The target is a peptidase A2 domain-containing protein from the TACK group.

Target sequence: MKCTLELADEYEYLKEDYVEPYPVVSIRLHRRELKGVIAVNALVDTGFDGALILSRSLGDYISRYVEPDGFEELDAAWIGIPCDVYVVNVQIDGRWFRVKSYLPRAGDLGTIVGRILLNKVYICLRGPERKLYFAKTPPSKSRR

Starting binder sequence: EEPPPKIYDADGNGDYDYEDDLTESNIKRRVTVNKIIDEDGNYDEEGEAALAYAEELREELSEDEGLLVVFNERRLAAQ

Co-folded model of the target and the binder:
Amino acid sequence: MKCTLELADEYEYLKEDYVEPYPVVSIRLHRRELKGVIAVNALVDTGFDGALILSRSLGDYISRYVEPDGFEELDAAWIGIPCDVYVVNVQIDGRWFRVKSYLPRAGDLGTIVGRILLNKVYICLRGPERKLYFAKTPPSKSRR
Amino acid sequence: EEPPPKIYDADGNGDYDYEDDLTESNIKRRVTVNKIIDEDGNYDEEGEAALAYAEELREELSEDEGLLVVFNERRLAAQ
């Protein structure tokens, strides 16, 4: 597989105090009760086996208008994290997907995109440049 | 009038739906929430004011109008 830059959206790693710069992508969230769309940058985390974790502030906003669809414990590292579950529509790389999102009942893990969504896209991390791109799909029958 | 976008099932079986109110052409208002979340999880007053303003705009929208809320959150510490 190879990454191409044709028609790719370009994102920069996010730089914050006290951490190494990290890869983020812009996503959009929708649920009918919100009367609109939310745009947010989310950490690209291939170690997360779900679709979406909501930051505290984002989750607090959503919960004003949307009742939780369920409750699950999220396995993270060596603990189960109790989470409210919100089913939301998420746009990543121009396509919309319906997914479960997890809001930890306490604490703030930030907004994180995991493999359920990352496995739907071709993404190229160019760490030395602190940039990442959504690559266009190469011909699936042409491999080297 | 634009058709609503297709929404795919995340498990990858190819099924999809649509939602009547999910069109970007219906976005009439925009709010940017610039929040700084400190080590204790507290939000700054500017971010809270932006959320309160978003609530006001949401209440002013007609049934077929939408609001775009942009969350620009920064984390001061990851410990």
């Amino acid at each position: 597989m190879k990454c191409t830059l044709e028609l790719a959206d370009e994102y920069e790693y996010l730089k914050e105090d006290y951490v190494e710069p990290y890869p983020v992508v812009s996503i959009r969230l929708h649920r009918r009760e919100l009367k609109g769309v939310i745009a947010v940058n989310a950490l690209v985390d291939t170690g997360f086996d779900g679709a979406l974790i909501l930051s505290r502030s984002l989750g607090d906003y959503i919960s004003r208008y949307v009742e939780p669809d369920g409750f699950e414990e999220l396995d993270a590292a060596w603990i189960g994290i109790p989470c409210d579950v919100y089913v939301v529509n998420v746009q990543i790389d121009g396509r919309w997907f319906r997914v479960k999102s997890y809001l930890p009942r306490a604490g703030d893990l930030g907004t994180i995109v995991g493999r359920i969504l990352l496995n739907k896209v071709y993404i190229c991390l160019r760490g030395p440049e602190r940039k990442l791109y959504f690559a266009k799909t190469p011909p699936s029958k042409s491999r080297r | 009038e634009e058709p609503p976008p297709k929404i795919y099932d995340a498990d990858g079986n190819g099924d999809y739906d649509y939602e009547d109110d999910l069109t970007e052409s219906n976005i009439k208002r925009r709010v940017t929430v610039n929040k700084i979340i400190d080590e204790d999880g507290n939000y700054d007053e500017e971010g809270e004011a932006a959320l309160a303003y978003a609530e006001e705009l949401r209440e002013e929208l007609s049934e077929d109008e939408g609001l775009l809320v942009v969350f620009n959150e920064r984390r001061l510490a990851a410990q």

All structures and binding outcomes here come from computational prediction, and none from measurement.

The starting binder is the first template, the design a variant is built on and compared with. What happens on mutating its glutamate 55 to aspartate and leucine 76 to alanine? Helical Glu55 hydrogen-bonds to and rests against target Tyr65, while loop residue Leu76 has no lasting target contact.

Prediction: The variant ranks about the same, and the template stays. Asp55 keeps the hydrogen bond and trades the packing for a salt bridge with target Arg64, perhaps an even exchange. Ala76 also stays clear of the target.

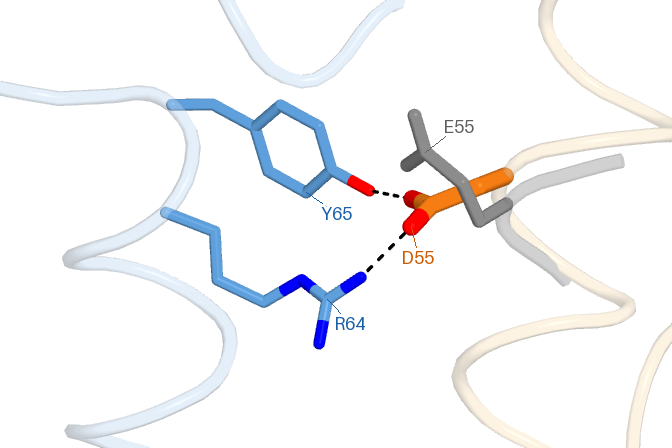
Glutamate 55 to aspartate near target Arg64 and Tyr65, with the old side chain gray, the new one orange and target residues blue. Dashes in these pictures mark polar contacts in a single prediction; the text goes by what most predictions agree on, which may be fewer bonds.

What about leucine 61 to proline? This binder loop residue only grazes target Lys35.

Prediction: The variant is far less likely to bind, by the model, and is dropped. It has no reliable placement on the target. So faint a contact cannot explain this, but proline's rigid backbone may distort the loop leading into the binder's second strand.

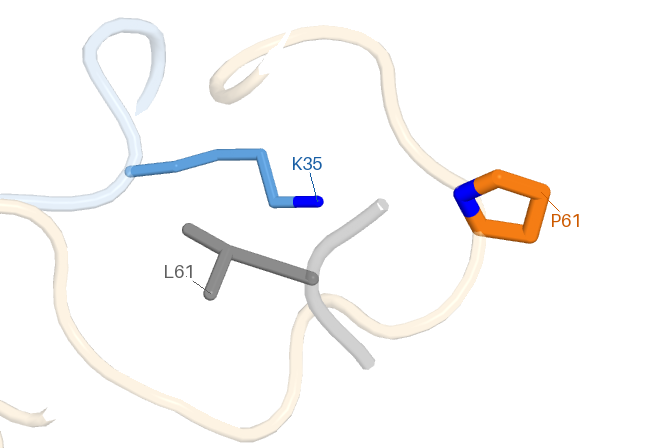
Leucine 61 to proline near target Lys35, with the variant laid onto the template's pose.

How does the binder fare with valine 69 to phenylalanine and arginine 75 to tyrosine, both in its second strand? Val69 pairs its backbone with target Val37 and Ala39 and packs against Tyr61. Arg75 hydrogen-bonds with target Glu16 and the Leu109 backbone, and lies against Gly110.

Prediction: It is predicted to bind worse, so the template stands. Phe69 keeps valine's contacts and adds target Ile38, while Tyr75 merely brushes Glu16. The lost hydrogen bonds are a plausible cause, though neither mutation is isolated.

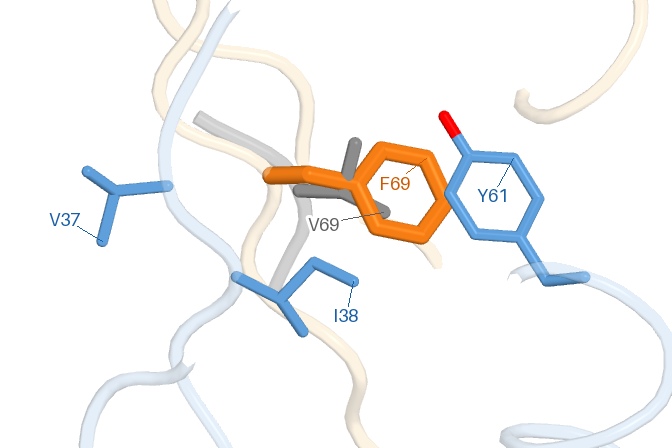
Valine 69 to phenylalanine with target Val37, Ile38 and Tyr61.

What does glutamate 55 to aspartate do alone, shortening the helical side chain that meets target Tyr65?

Prediction: The ranking is essentially unchanged, and Glu55 stays. Asp55 again bonds to target Tyr65 and forms a salt bridge with Arg64, suggesting that either acid suits this spot.

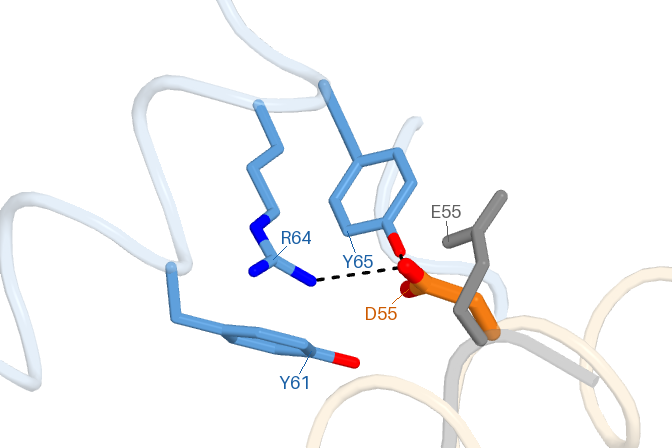
Glutamate 55 to aspartate with target Tyr61, Arg64 and Tyr65.

How do leucine 68 to phenylalanine and glutamate 73 to glutamine affect the complex? In the binder's second strand, Leu68 sits against target Val37, and Glu73 hydrogen-bonds to target Ser55 and Ser57.

Prediction: They are predicted to destabilize it greatly and are discarded. Phe68 reaches target Arg28 and Ala39 as well as Val37, but Gln73 loses the serine bonds, and binder Val69 leaves target Tyr61. A charged carboxylate may hold the serine hydroxyls better than a neutral amide, although the bulky ring could also be responsible.

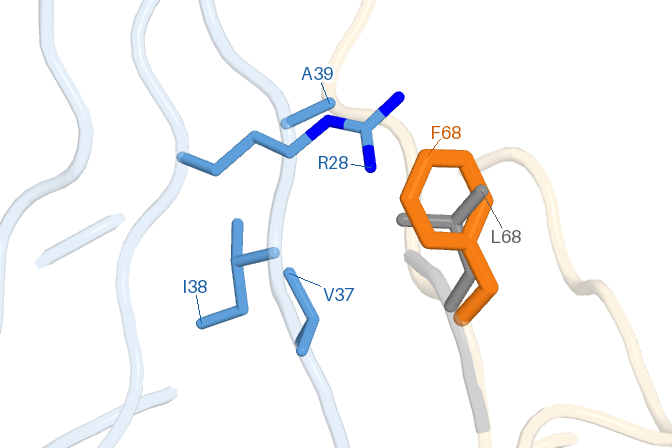
Leucine 68 to phenylalanine with target Arg28, Val37, Ile38 and Ala39.

What follows from arginine 58 to asparagine with valine 70 to tyrosine? From the binder's helix, Arg58 hydrogen-bonds to the backbone of target Glu33 and leans on Lys35 and Tyr65. Val70, in the second strand, skims target Ala39.

Prediction: The pair is expected to hurt binding and is not kept. Tyr70 packs on target Ala39 and bonds to Asn41, but Asn58 retains only Lys35, and binder Leu67 loses its backbone bond to that residue. Asparagine may be too short to secure this end of the interface.

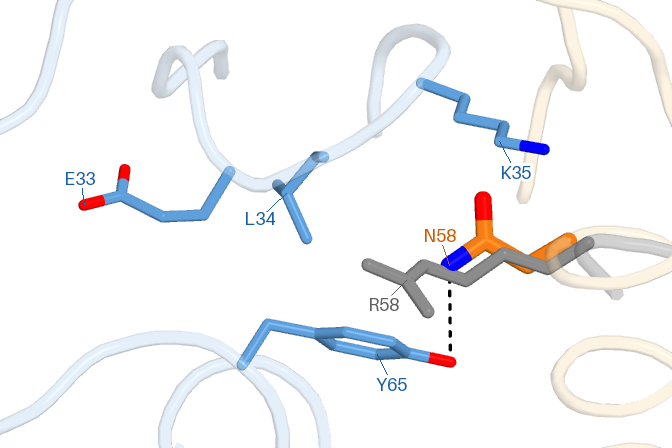
Arginine 58 to asparagine with target Glu33, Leu34, Lys35 and Tyr65.

Where do the loop mutations lysine 6 to proline and aspartate 44 to serine leave the binder? Lys6 lightly touches target Trp96, and Asp44 has no consistent partner on the target.

Prediction: It ranks level with the template, which remains. Neither position changes its contacts. Elsewhere, binder Ser62 gains a hydrogen bond to target Lys35 and binder Asp17 loses its salt bridge to target Arg98, shifts that may cancel.

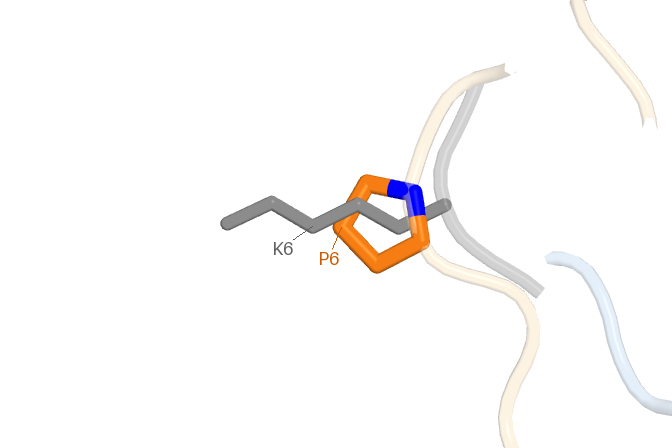
Lysine 6 to proline, with no target residue close enough to draw.

What is the effect of alanine 10 to proline with tyrosine 43 to threonine, both in binder loops? The Ala10 backbone hydrogen-bonds with target Arg98 and Lys120. Tyr43 lies against target Arg56 and Ser57 and bonds to the latter's backbone.

Prediction: Predicted binding hardly changes, and the template is retained. Both new residues lose steady contact, the binder shifts, and its Tyr8 loses a backbone bond to target Arg98. The contacts do not explain why these losses cost so little.

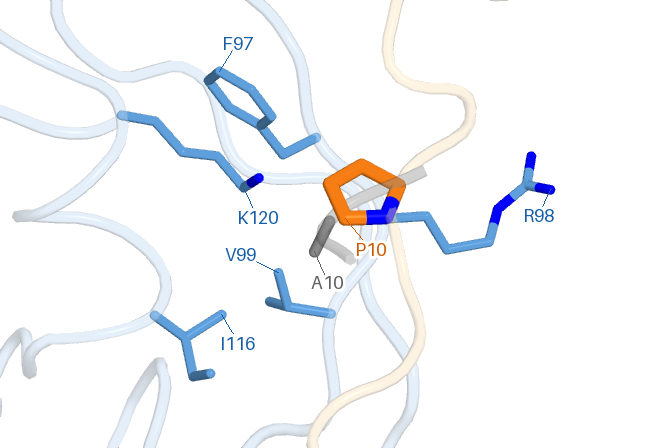
Alanine 10 to proline with target Phe97, Arg98, Val99, Ile116 and Lys120.

How does the second strand respond to leucine 67 to proline and arginine 75 to glutamate? Binder Leu67 pairs its backbone with target Lys35 and Val37, and Arg75 bonds with target Glu16 and Leu109.

Prediction: This variant ranks far worse and is set aside, with no dependable pose on the target. Proline lacks the amide hydrogen used in strand pairing, and Glu75 would bring negative charge toward target Glu16 and Asp108. Either could account for the result.

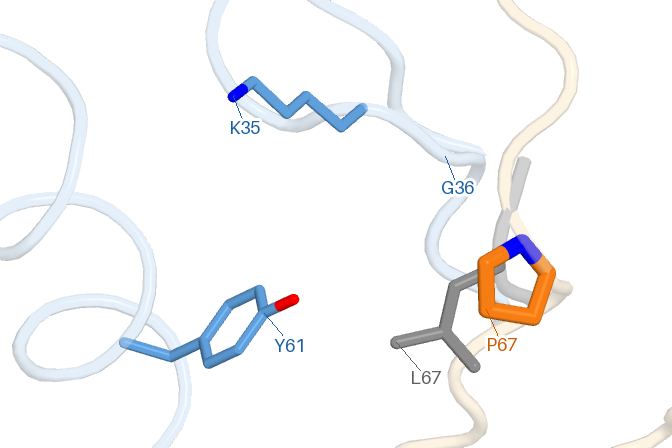
Leucine 67 to proline with target Lys35, Gly36 and Tyr61.

What if the binder takes glutamate 55 to methionine and leucine 67 to tryptophan? Helical Glu55 bonds to target Tyr65, and strand residue Leu67 pairs with target Lys35 and Val37.

Prediction: Binding is predicted to be much worse, and the template holds. The model cannot place the variant with confidence. Methionine gives up the acid's hydrogen bonding and tryptophan may crowd the paired strands, but their effects cannot be separated.

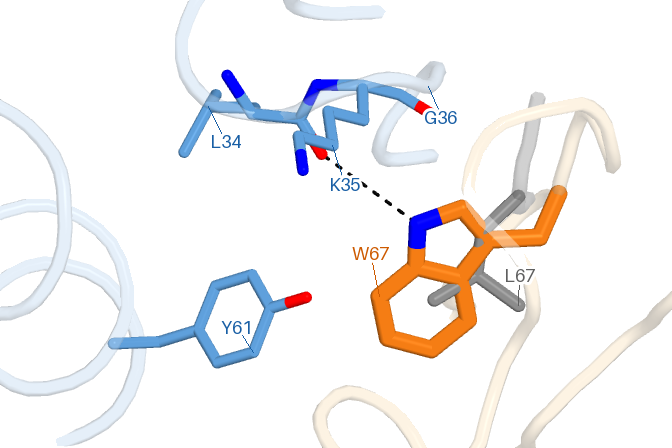
Leucine 67 to tryptophan with target Leu34, Lys35, Gly36 and Tyr61.

What does lysine 6 to proline do by itself, at the binder loop position that grazes target Trp96?

Prediction: The variant is predicted to bind better and becomes the template. Pro6 still only grazes Trp96. Binder Asp21, Ile27 and Ile36 gain contacts with target His30, Val37 and Ser57, respectively, while others, including binder Asp17's salt bridge, disappear. Proline may help indirectly by stiffening the loop. Ser44 apparently offset this benefit earlier, for reasons the contacts leave unclear.

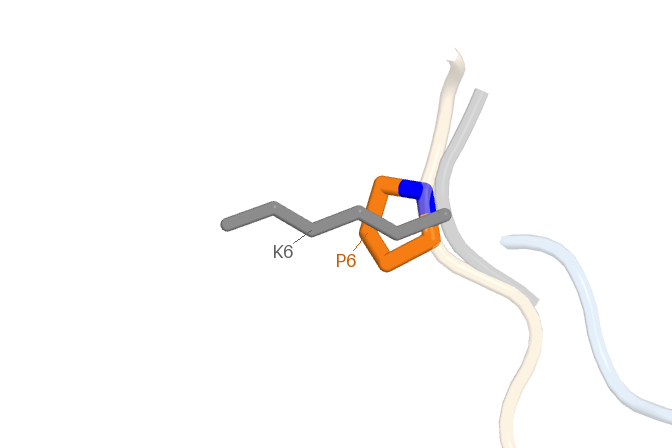
Lysine 6 to proline, with no target residue within drawing distance.

How do leucine 61 to asparagine and leucine 67 to phenylalanine compare with this template? In its loop, the binder's Leu61 backbone now bonds to target Lys35, while strand residue Leu67 pairs with target Lys35 and Val37.

Prediction: They rank far worse and are left behind. Asn61 scarcely meets Lys35. Phe67 packs against target Lys35 and Gly36 but keeps its backbone bond only to Val37. The start of the strand pairing seems to loosen, and either mutation could be the cause.

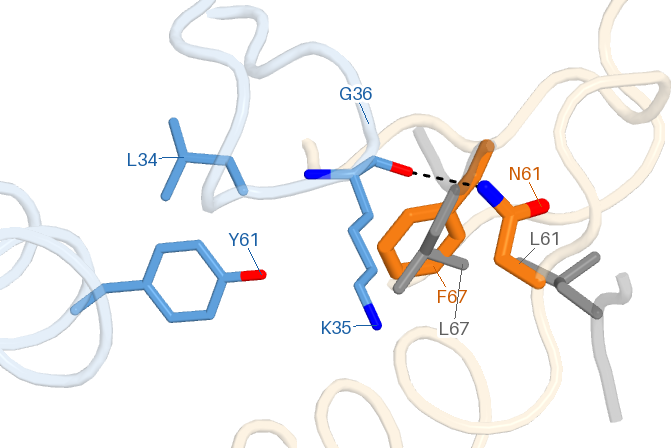
Leucine 67 to phenylalanine and leucine 61 to asparagine with target Leu34, Lys35, Gly36 and Tyr61.

What comes of alanine 10 to glycine and leucine 22 to glycine in the binder's long opening loop? Ala10 rests on target Phe97 and pairs with the Arg98 backbone, and Leu22 packs against target His30 and Trp96.

Prediction: By the model, binding is about as likely as before, so the template carries on. Gly10 just brushes target Ile116, Gly22 has no stable contact, and binder Ile7 leaves target Asn89, Trp96 and Phe97. Binder Pro4 and Pro5 now meet target Arg98, so the loop may compensate by rearranging.

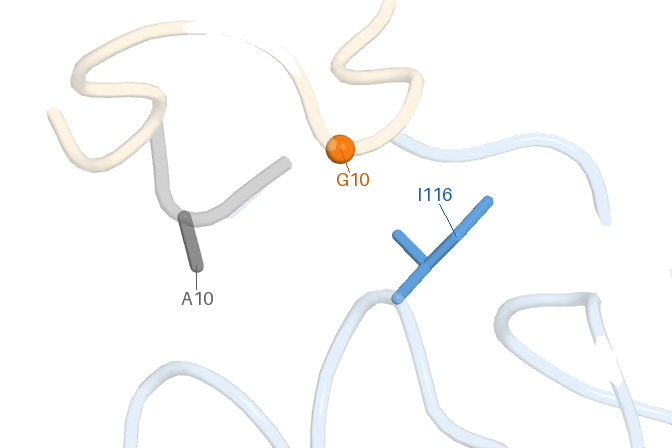
Alanine 10 to glycine near target Ile116, with the old binder laid onto the new pose.

How does the complex respond to glutamate 19 to aspartate and lysine 35 to isoleucine? The backbone of binder loop residue Glu19 now bonds to target Arg32. The binder's Lys35, in its first strand, has slight contact with target Ser57.

Prediction: The pair is predicted to stabilize the complex, and both mutations enter the template. Asp19 packs against target Arg32 and forms a salt bridge with it, Ile35 settles on target Ser57, and binder Glu55 gains a salt bridge to target Arg64. Charge pairing and a strand-favoring branched side chain may both contribute.

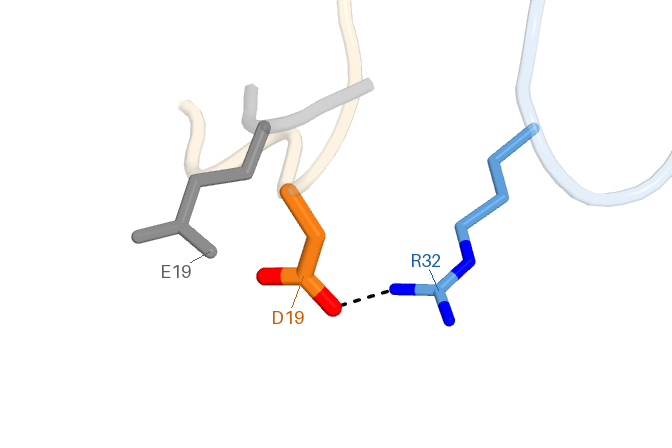
Glutamate 19 to aspartate with target Arg32.

What happens with glutamate 73 to glycine and arginine 75 to lysine in the second strand? Binder Glu73 bonds to target Ser55 and Ser57. Arg75 has a backbone hydrogen bond to target Glu16 and now a salt bridge with Asp108.

Prediction: The variant ranks worse and is not adopted. Lys75 keeps the salt bridge but not the Glu16 bond, Gly73 loses both serines, and the binder shifts. Positive charge at 75 appears insufficient to preserve the fit, though glycine's flexibility may matter too.

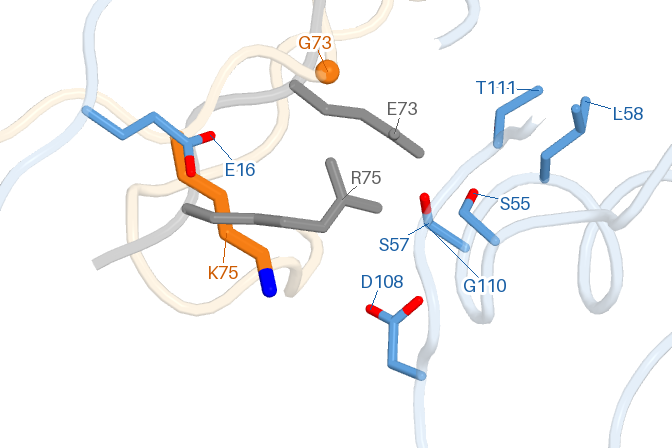
Arginine 75 to lysine and glutamate 73 to glycine with target Glu16, Ser55, Ser57 and Asp108.

What about tyrosine 18 to aspartate with glycine 66 to leucine? The binder's Tyr18, in a loop, lies against target Arg98. Gly66, in the second strand, makes faint contact with target Lys35 and Gly36.

Prediction: Together they are expected to help binding, and the variant becomes the template. Asp18 packs against target Arg32, and Leu66 covers target Lys35 and Gly36. An acid plausibly suits this arginine-rich patch, while leucine may firm up the strand and add buried surface. Their separate contributions are unknown.

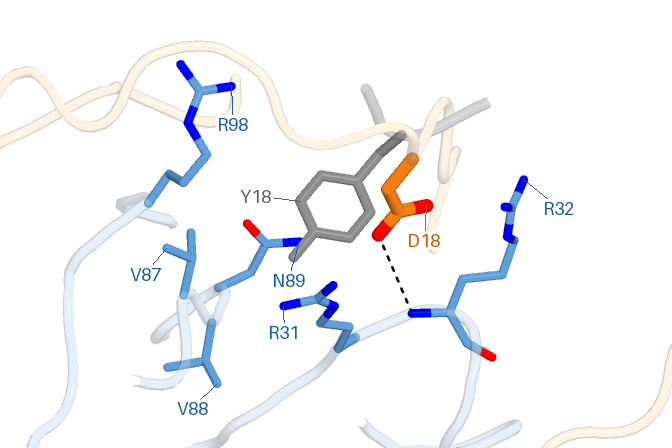
Tyrosine 18 to aspartate with target Arg31, Arg32, Val87, Asn89 and Arg98.

How does the binder fare with aspartate 21 to glycine and arginine 75 to tyrosine? Loop residue Asp21 now has no steady target contact, while strand residue Arg75 engages target Glu16 and Asp108.

Prediction: It is much less likely to bind, by the model, and the template stays. Gly21 remains out of contact. Tyr75 hydrogen-bonds with target Glu16, Tyr22 and Asp108 but cannot form the salt bridge, and binder Asp18 and Ile35 lose their packing. The missing charge may matter, as may a floppier loop.

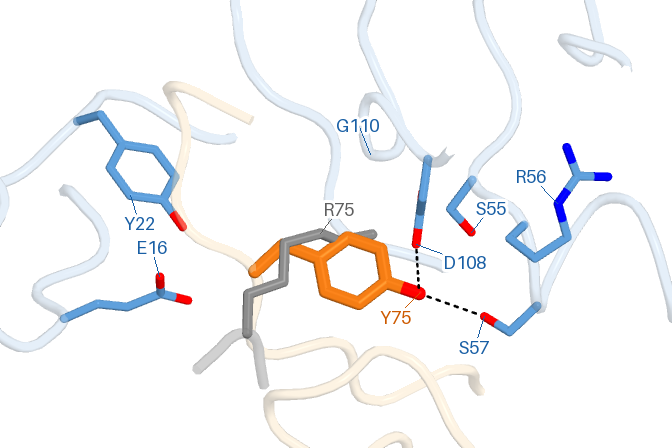
Arginine 75 to tyrosine with target Glu16, Tyr22, Ser57 and Asp108.

The best design overall carries lysine 6 to proline, tyrosine 18 to aspartate, glutamate 19 to aspartate, lysine 35 to isoleucine and glycine 66 to leucine. It is predicted to bind far better than the starting binder, with a confidently modelled interface.

Final binder sequence: EEPPPPIYDADGNGDYDDDDDLTESNIKRRVTVNIIIDEDGNYDEEGEAALAYAEELREELSEDELLLVVFNERRLAAQ

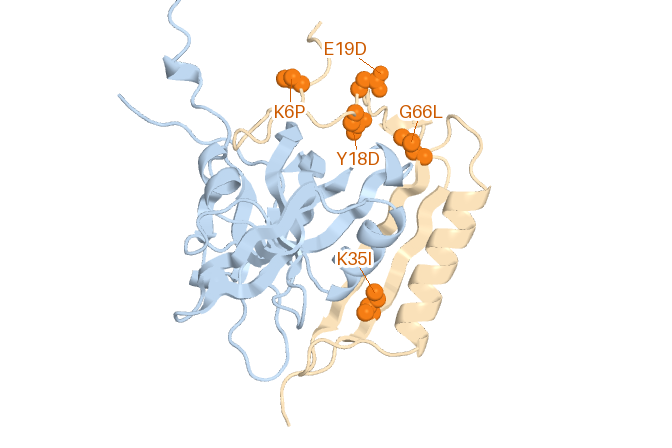
The final complex, with the target pale blue, the binder pale orange and side chains that differ from the start as orange spheres.

For this target, the predictions favor a binder strand whose Leu67, Val69 and Phe71 pair their backbones with target Lys35, Val37 and Ala39. Hydrophobic side chains line it, with Leu66 over target Lys35 and Gly36, and Phe71 against Ile38, Val40, Leu58 and Tyr61. Farther along, they favor Glu73 for the target's serines and Arg75 for its Asp108, although these positions were only mutated alongside others. The binder's helix appears to suit an acid at 55, facing target Arg64 and Tyr65, and a long arginine at 58 that reaches the Glu33 backbone.

The binder's opening loop covers target Trp96 to Arg98 and tolerates more change in the models, with proline favored at 6. Aspartates at 18 and 19, near target Arg32, and isoleucine at 35, against target Ser57, arrived in favorable pairs. The predictions argue against proline at binder position 61 and, less cleanly, against proline or aromatic rings at 67, large rings at 68 to 70, and replacing Glu73 or Arg75.